# Nanobody substitutions at the surface of an Allacma fusca DUF4806 domain

The surface covered by this nanobody is a patch of helices and loops on the DUF4806 domain-containing protein of Allacma fusca. It mixes acidic and hydrophobic side chains with asparagines and a lysine. All structures and outcomes here are computed predictions, with no binding measurements behind them.

Target sequence: MEHRPNAIMDVDADDIDFELLPFNNENDLRIFAEKLASDKALRYKTVQRFESFGGRKLSLQVGAILSDLLTDELAKTFSWLGQRGNANFSQLRLQKPIYAAAKRTAKEAGVVTQIQVKEAIENWLRHARDRIEAKKKKR

Starting nanobody: DVQLQASGGGSVQAGGSLRLSCVASQNINNAFSMGWYRQVPGSQRERVALIMSGSSKLAGSVEGRFTISRDNAKNSIYLQMNNLKPEDSAVYYCRAYFTRDYWGQGTQVTVSS

A model of the two together, with the target as the first chain:
């Protein structure tokens, strides 16, 4: 197939799919998550992007990934299972590509488990309000 | 297979307005993202605007003058272009990502001073 744009536009090609990140509304995040389940090419690119954040420890990588995906204002409306009137984060199934990326990053360092990824996500969600308040103090 | 039909181009004087339309052959609720790009002969195609269901982004050069919108009932997106400048003259292409990129045929916009 003919190369559609030149190499400069292809340097931005992965960014076309991610240019609207971070999401600031639940509907766009849900659409993205649903597309990952059915679109193998998008899923592959997403795991590569998540892996590129790296991290010296799992919680830092997971935090970087989630901060790339959604704003803190949106994050504060989620909990893992949707407790206390929050939206249910686990139903998005985003822990799967996050786990895939974390395993790739930790390849030689040992074991990353699904429970550890879940706990890192849950902790990051729980502290969203704290991160918002910290940003206000720095301004 | 997705067909995109772009329309609404034309010639206007500087300061004028045009509204571009892009109609998709299938339900745009299934699109991950859609947008508008423009190209002047001899130059690279540039991003003008992107839209998802709840978010949009304009290129800095057109921010405040252009607005992107979508109408799911008509399977369409639009680019409202106000206060047009000669520098906005280009062929405008709509793009949609469903499972891969699809591009419309383009519509010419010519702004004379």
């Amino acid at each position: 197939m003919e190369h559609r744009p030149n190499a400069i536009m292809d340097v931005d090609a992965d960014d076309i799919d991610f240019e609207l990140l971070p999401f600031n509304n639940e509907n766009d995040l849900r659409i993205f998550a649903e597309k990952l389940a059915s679109d193998k090419a998008l899923r592959y690119k997403t795991v590569q992007r998540f892996e590129s954040f790296g991290g010296r420890k799992l919680s830092l990588q997971v935090g970087a990934i989630l901060s790339d995906l959604l704003t803190d204002e949106l994050a504060k409306t989620f909990s893992w299972l949707g407790q206390r009137g929050n939206a249910n984060f686990s139903q998005l199934r985003l822990q799967k590509p996050i786990y895939a990326a974390a395993k790739r990053t930790a390849k030689e360092a040992g074991v990353v488990t699904q429970i550890q990824v879940k706990e890192a996500i849950e902790n990051w969600l729980r502290h969203a309000r704290d991160r918002i308040e910290a940003k206000k103090k720095k301004r | 297979d997705v067909q995109l039909q772009a329309s609404g181009g034309g010639s206007v004087q500087a300061g004028g307005s045009l509204r571009l339309s892009c109609v998709a052959s299938q339900n745009i609720n299934n699109a991950f993202s859609m947008g508008w790009y423009r190209q002047v002969p001899g130059s690279q195609r540039e991003r003008v605007a992107l839209i998802m269901s709840g978010s949009s982004k304009l290129a800095g050069s057109v921010e405040g003058r252009f607005t992107i919108s979508r109408d799911n009932a008509k399977n369409s997106i639009y680019l409202q272009m106000n206060n047009l400048k000669p520098e906005d003259s280009a062929v405008y292409y709509c793009r949609a990502y469903f499972t891969r990129d699809y591009w419309g045929q383009g519509t010419q916009v010519t702004v004379s001073s």

Numbering runs sequentially along each chain and follows no antibody scheme. In the starting model, the nanobody's binding loops CDR1 and CDR3 meet the target around Asp17 and Lys35, while CDR2 covers target Asp28 and its neighbors. Each candidate makes one substitution in the current lead, the best design so far, and is compared with it.

## CDR3 beside target Lys35

Changing tyrosine 97 to asparagine is favored by the calculation. Tyr97 hydrogen-bonds to target Asp39, whereas the shorter amide bonds to target Lys35. The binder also shifts, bringing its Leu50 against target Ile16 and its Ser55 against target Leu20, so the gain may extend beyond the new bond. Asn97 is carried forward.

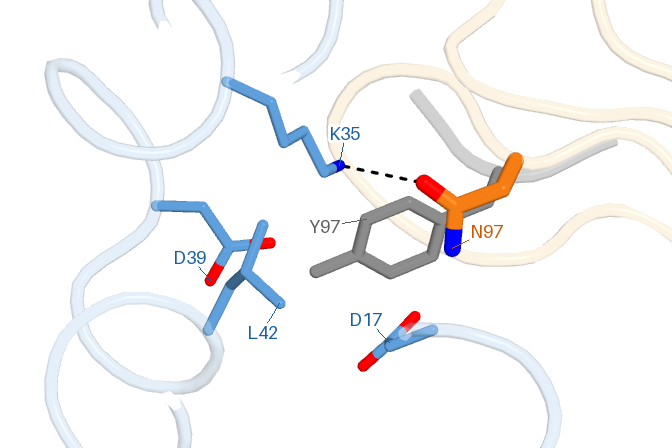
Tyrosine 97 (gray) to asparagine (orange), with target Asp17, Lys35, Asp39 and Leu42 in blue. Each close-up shows one of several predicted models, with close polar atoms joined by dashes; some don't hold up in repeat predictions, and the text doesn't count them.

With threonine 99 changed to aspartate, the modelled interaction gets stronger, and this candidate becomes the current lead. Both side chains only graze target Lys35, so direct contacts do not explain the gain. Longer-range attraction between the carboxylate and that lysine is a plausible cause.

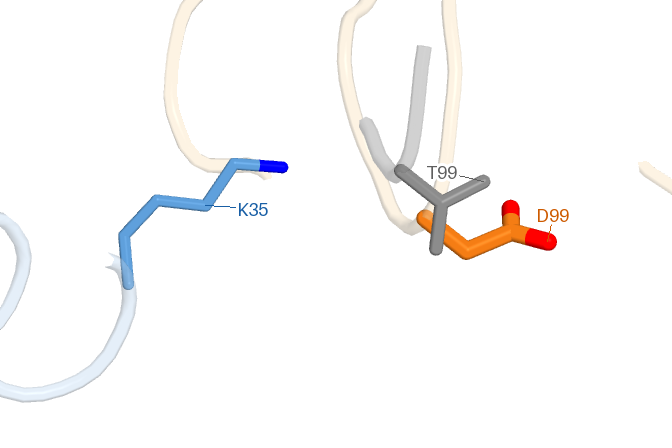
Threonine 99 to aspartate, with target Lys35.

The substitution of aspartate 99 to serine is predicted to be damaging, so Asp99 stays. Serine has no stable contact with the target, and binder Ser55 leaves target Leu20. Since both neutral hydroxyl residues fare worse than aspartate, negative charge appears useful here.

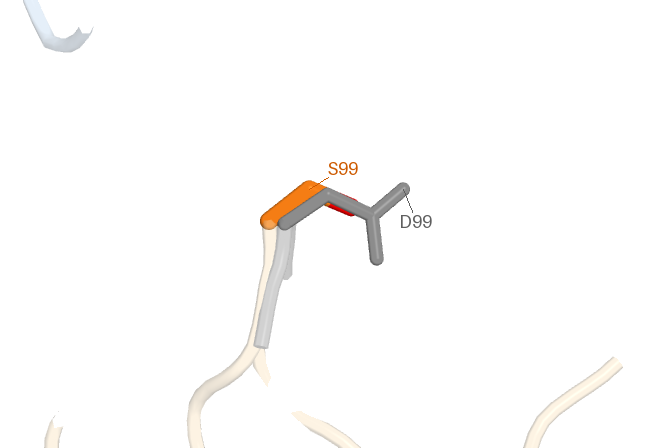
Aspartate 99 to serine, with no target residue near enough to draw.

Changing asparagine 97 to lysine is strongly disfavored by the calculation, and Asn97 is retained. The lysine rests against target Asp17 and forms a salt bridge with it, but the hydrogen bond to target Lys35 disappears, as does the contact of binder Ser55 with target Leu20. A long, positive side chain near target Lys35 may cost more than the salt bridge returns.

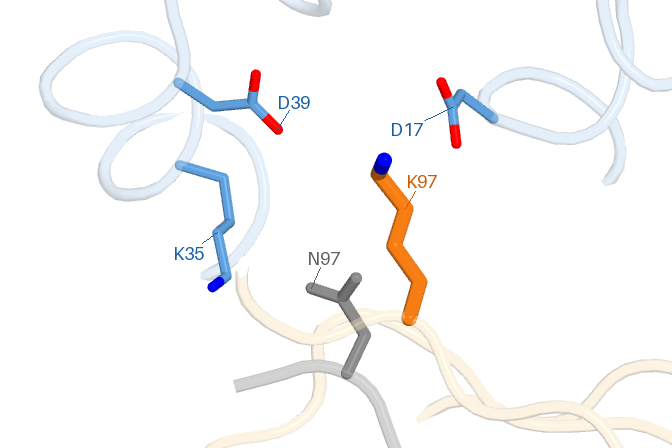
Asparagine 97 to lysine, with target Asp17, Lys35 and Asp39.

## CDR2 and CDR1 along the target helices

The modelled interaction gets much weaker when CDR2 methionine 52 changes to histidine, and the candidate is dropped. Met52 lies against target Leu20, Phe23, Asp28 and Ile31. Histidine keeps all but Ile31, while binder Ser55 loses its contact with target Leu20, its hydrogen bond to target Asn25 and its backbone bond to target Asp28. The rigid, polar ring probably fits this largely hydrophobic patch poorly and disturbs the loop.

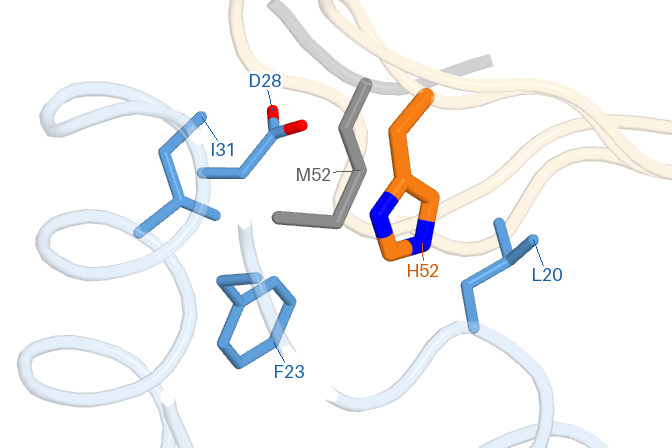
Methionine 52 to histidine, with target Leu20, Phe23, Asp28 and Ile31.

In CDR1, serine 33 to tryptophan is predicted to be highly advantageous and joins the current lead. Serine makes no lasting target contact, whereas the indole lies against target Ile16 and hydrogen-bonds to target Asp17. Tryptophan seems to suit this spot by offering both a broad nonpolar face and a hydrogen-bond donor.

Other contacts rearrange as well. Binder Phe32 reaches target Leu42, and binder Gly54 gains a backbone bond to target Asn25. Binder Arg95 leaves target Ile16, and binder Ser55 releases target Leu20 and Asn25, which suggests that those Ser55 contacts alone do not explain the earlier setbacks.

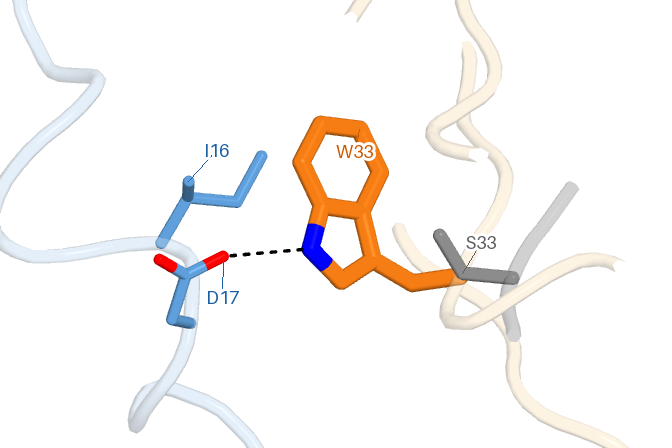
Serine 33 to tryptophan, with target Ile16 and Asp17.

Serine 53 to lysine, in CDR2, is predicted to be tolerated, without a gain that would change the current lead. The serine's side-chain hydrogen bonds to target Asn27 and Asp28 give way to packing against target Asn27 and Ile31. The backbone bond to target Asp28 persists and may matter more than the hydroxyl.

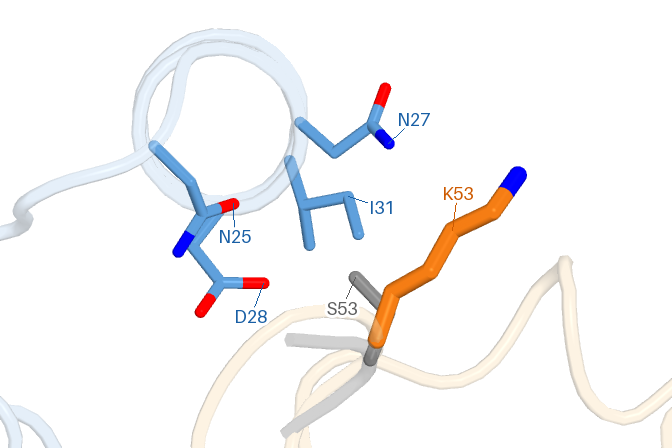
Serine 53 to lysine, with target Asn25, Asn27, Asp28 and Ile31.

Changing the binder's phenylalanine 32 to leucine is disfavored by the calculation and is not kept. The CDR1 ring spans target Asp17, Phe32, Lys35 and Leu42, but leucine reaches only the target's Phe32. Binder Met52 also loses target Ile31. Hydrophobic character without the ring's breadth appears insufficient.

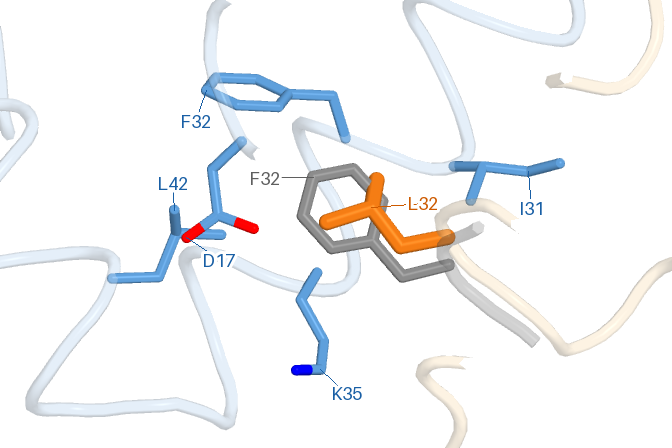
Binder phenylalanine 32 to leucine, with target Asp17, Ile31, Phe32, Lys35 and Leu42.

Glycine 54 to arginine leaves the modelled interaction about the same, and Gly54 remains. Arginine keeps this CDR2 position's backbone bond to target Asp28 and trades the one to target Asn25 for packing against that residue. Binder Ser55 regains target Leu20 and Asn25, so the changes may roughly cancel.

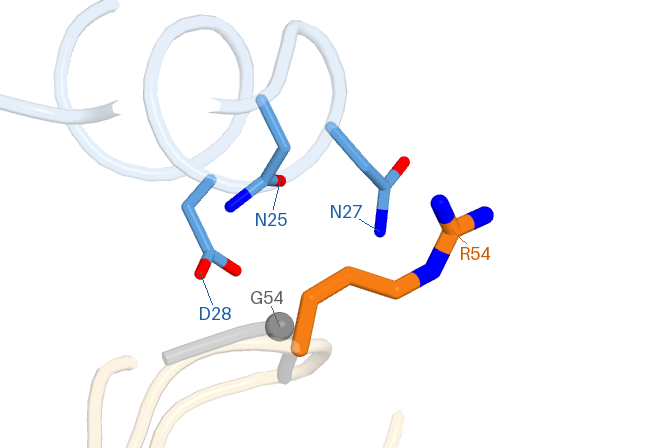
Glycine 54 to arginine, with target Asn25, Asn27 and Asp28.

When binder phenylalanine 32 changes to asparagine, the modelled interaction gets far weaker, so the ring is retained. The small amide touches target Ile31 and Lys35 but gives up target Asp17, Phe32 and Leu42. Backbone bonds from binder Gly54 to target Asn25 and from binder Phe98 to target Lys35 also vanish. Together with leucine, this result suggests that both size and nonpolar surface count here.

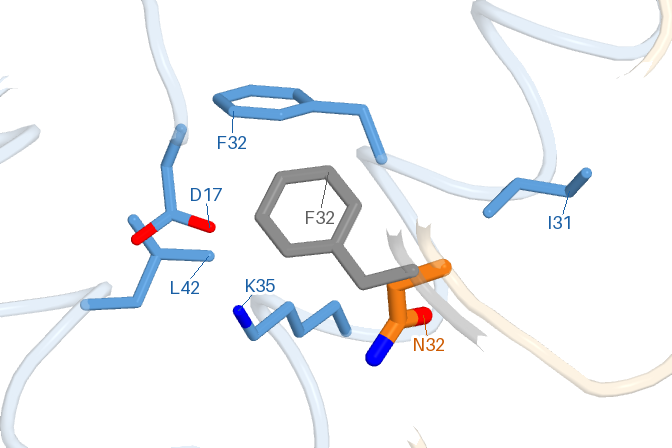
Binder phenylalanine 32 to asparagine, with target Asp17, Ile31, Phe32, Lys35 and Leu42.

The calculation is indifferent to changing methionine 52 to glutamine, and Met52 stays. Glutamine holds target Leu20 and Asp28 but releases target Phe23 and Ile31, which binder Phe32 picks up. Binder Asn29 gains a backbone bond to target Asn27, while CDR2 loses some hydrogen bonding to target Asn25, Asn27 and Asp28. Glutamine and histidine both lose target Ile31, so their different outcomes may reflect glutamine's flexible, methionine-like shape and the compensation from CDR1.

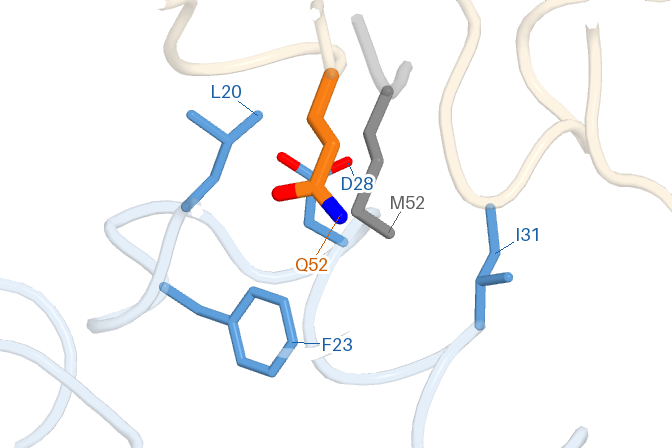
Methionine 52 to glutamine, with target Leu20, Phe23, Asp28 and Ile31.

## The CDR3 flank and the CDR2 turn

Aspartate 101 to tyrosine, in CDR3, is predicted to be neutral and is not adopted. Aspartate has no steady partner on the target, whereas tyrosine lies against target Ile16 and Asp17 and hydrogen-bonds to target Asp17 and Lys45. The binder shifts, and its Asn97 bonds to target Asp17. However, binder Phe32 loses target Leu42 and binder Ser53 loses its side-chain bond to target Asp28, which may offset the additions.

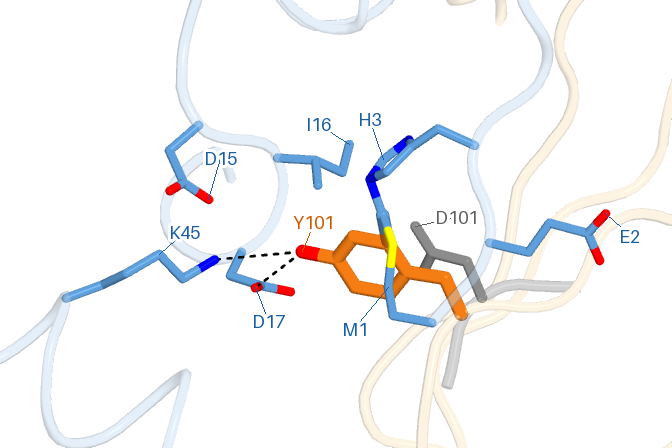
Aspartate 101 to tyrosine, with target residues including Asp15, Ile16, Asp17 and Lys45.

Changing serine 53 to alanine makes little difference to the modelled interaction, and the current lead stands. The side-chain bonds to target Asn27 and Asp28 are lost, while the backbone bond to Asp28 survives. With no new packing to compensate, the hydroxyl appears dispensable.

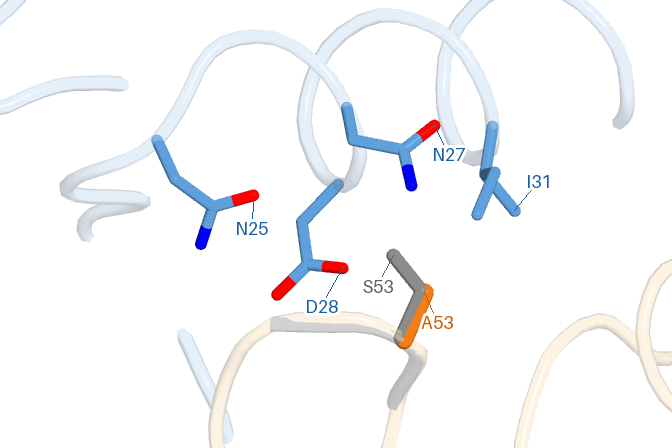
Serine 53 to alanine, with target Asn25, Asn27, Asp28 and Ile31.

Phenylalanine 98 to alanine, in CDR3, is predicted to be damaging, so Phe98 is kept. Both residues make the same backbone bond to target Lys35. Binder Gly54 loses its bond to target Asn25, but tolerated candidates lose it too, so the contacts do not explain the decline. The ring may help support the loop's shape.

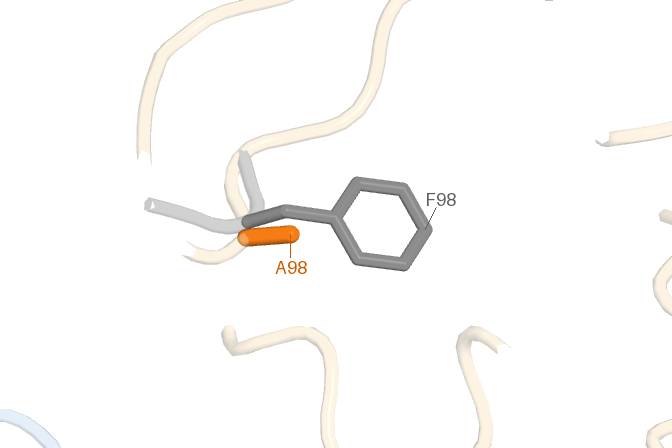
Phenylalanine 98 to alanine, with no target residue near enough to draw.

Serine 53 to asparagine is neither favored nor disfavored by the calculation and is not carried forward. Asparagine keeps the backbone bond to target Asp28 and touches target Ile31, without reproducing the hydroxyl's bonds. Binder Gly54 again loses target Asn25 at no evident cost.

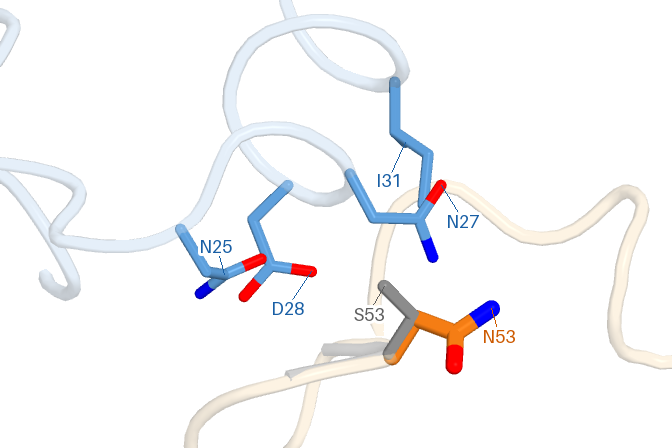
Serine 53 to asparagine, with target Asn25, Asn27, Asp28 and Ile31.

Changing serine 53 to aspartate is predicted to be tolerated, leaving the current lead in place. Aspartate touches and hydrogen-bonds to target Asn27 but brings a like charge close to target Asp28, and binder Gly54 loses its bond to target Asn25. The backbone bond to target Asp28 survives in every variant at position 53, which may explain the tolerance.

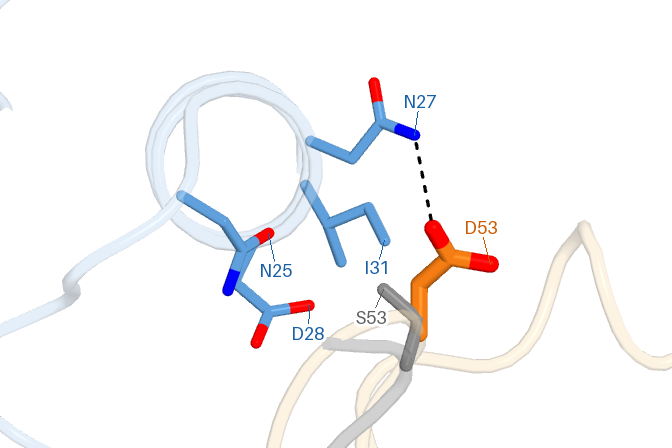
Serine 53 to aspartate, with target Asn25, Asn27, Asp28 and Ile31.

## The interface as a whole

The best design combines tyrosine 97 to asparagine, threonine 99 to aspartate and serine 33 to tryptophan. The calculation strongly favors it over the starting nanobody and models its interface with confidence.

Final nanobody: DVQLQASGGGSVQAGGSLRLSCVASQNINNAFWMGWYRQVPGSQRERVALIMSGSSKLAGSVEGRFTISRDNAKNSIYLQMNNLKPEDSAVYYCRANFDRDYWGQGTQVTVSS

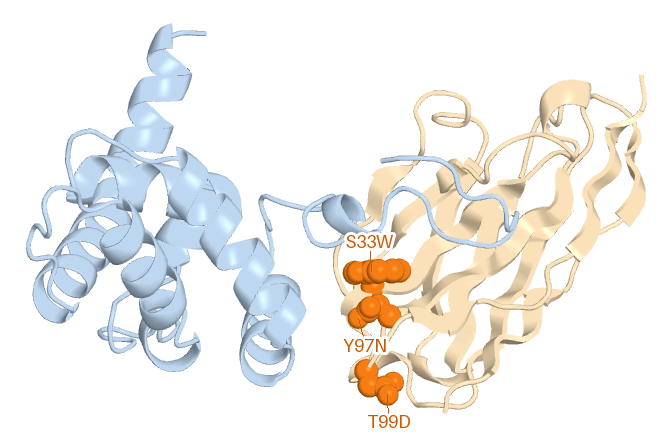
The final complex, with the target in pale blue, the binder in pale orange and the substituted side chains as orange spheres.

The predictions favor large aromatic residues in CDR1: phenylalanine at 32 against target Phe32, Lys35 and Leu42, and tryptophan at 33 against target Ile16 and Asp17. In CDR2, they favor a flexible methionine or glutamine at 52 and preserve backbone bonding to target Asp28, with latitude in the side chain at 53. In CDR3, they prefer asparagine at 97 and aspartate at 99 near target Lys35, with phenylalanine between them. Binder Arg47, Lys57 and Arg95 form modelled salt bridges with the acidic target stretch of Asp10, Asp12 and Glu19, although no candidate tests them.

The predictions argue against smaller side chains at binder positions 32 and 98, histidine at 52, lysine at 97 and loss of the negative charge at 99.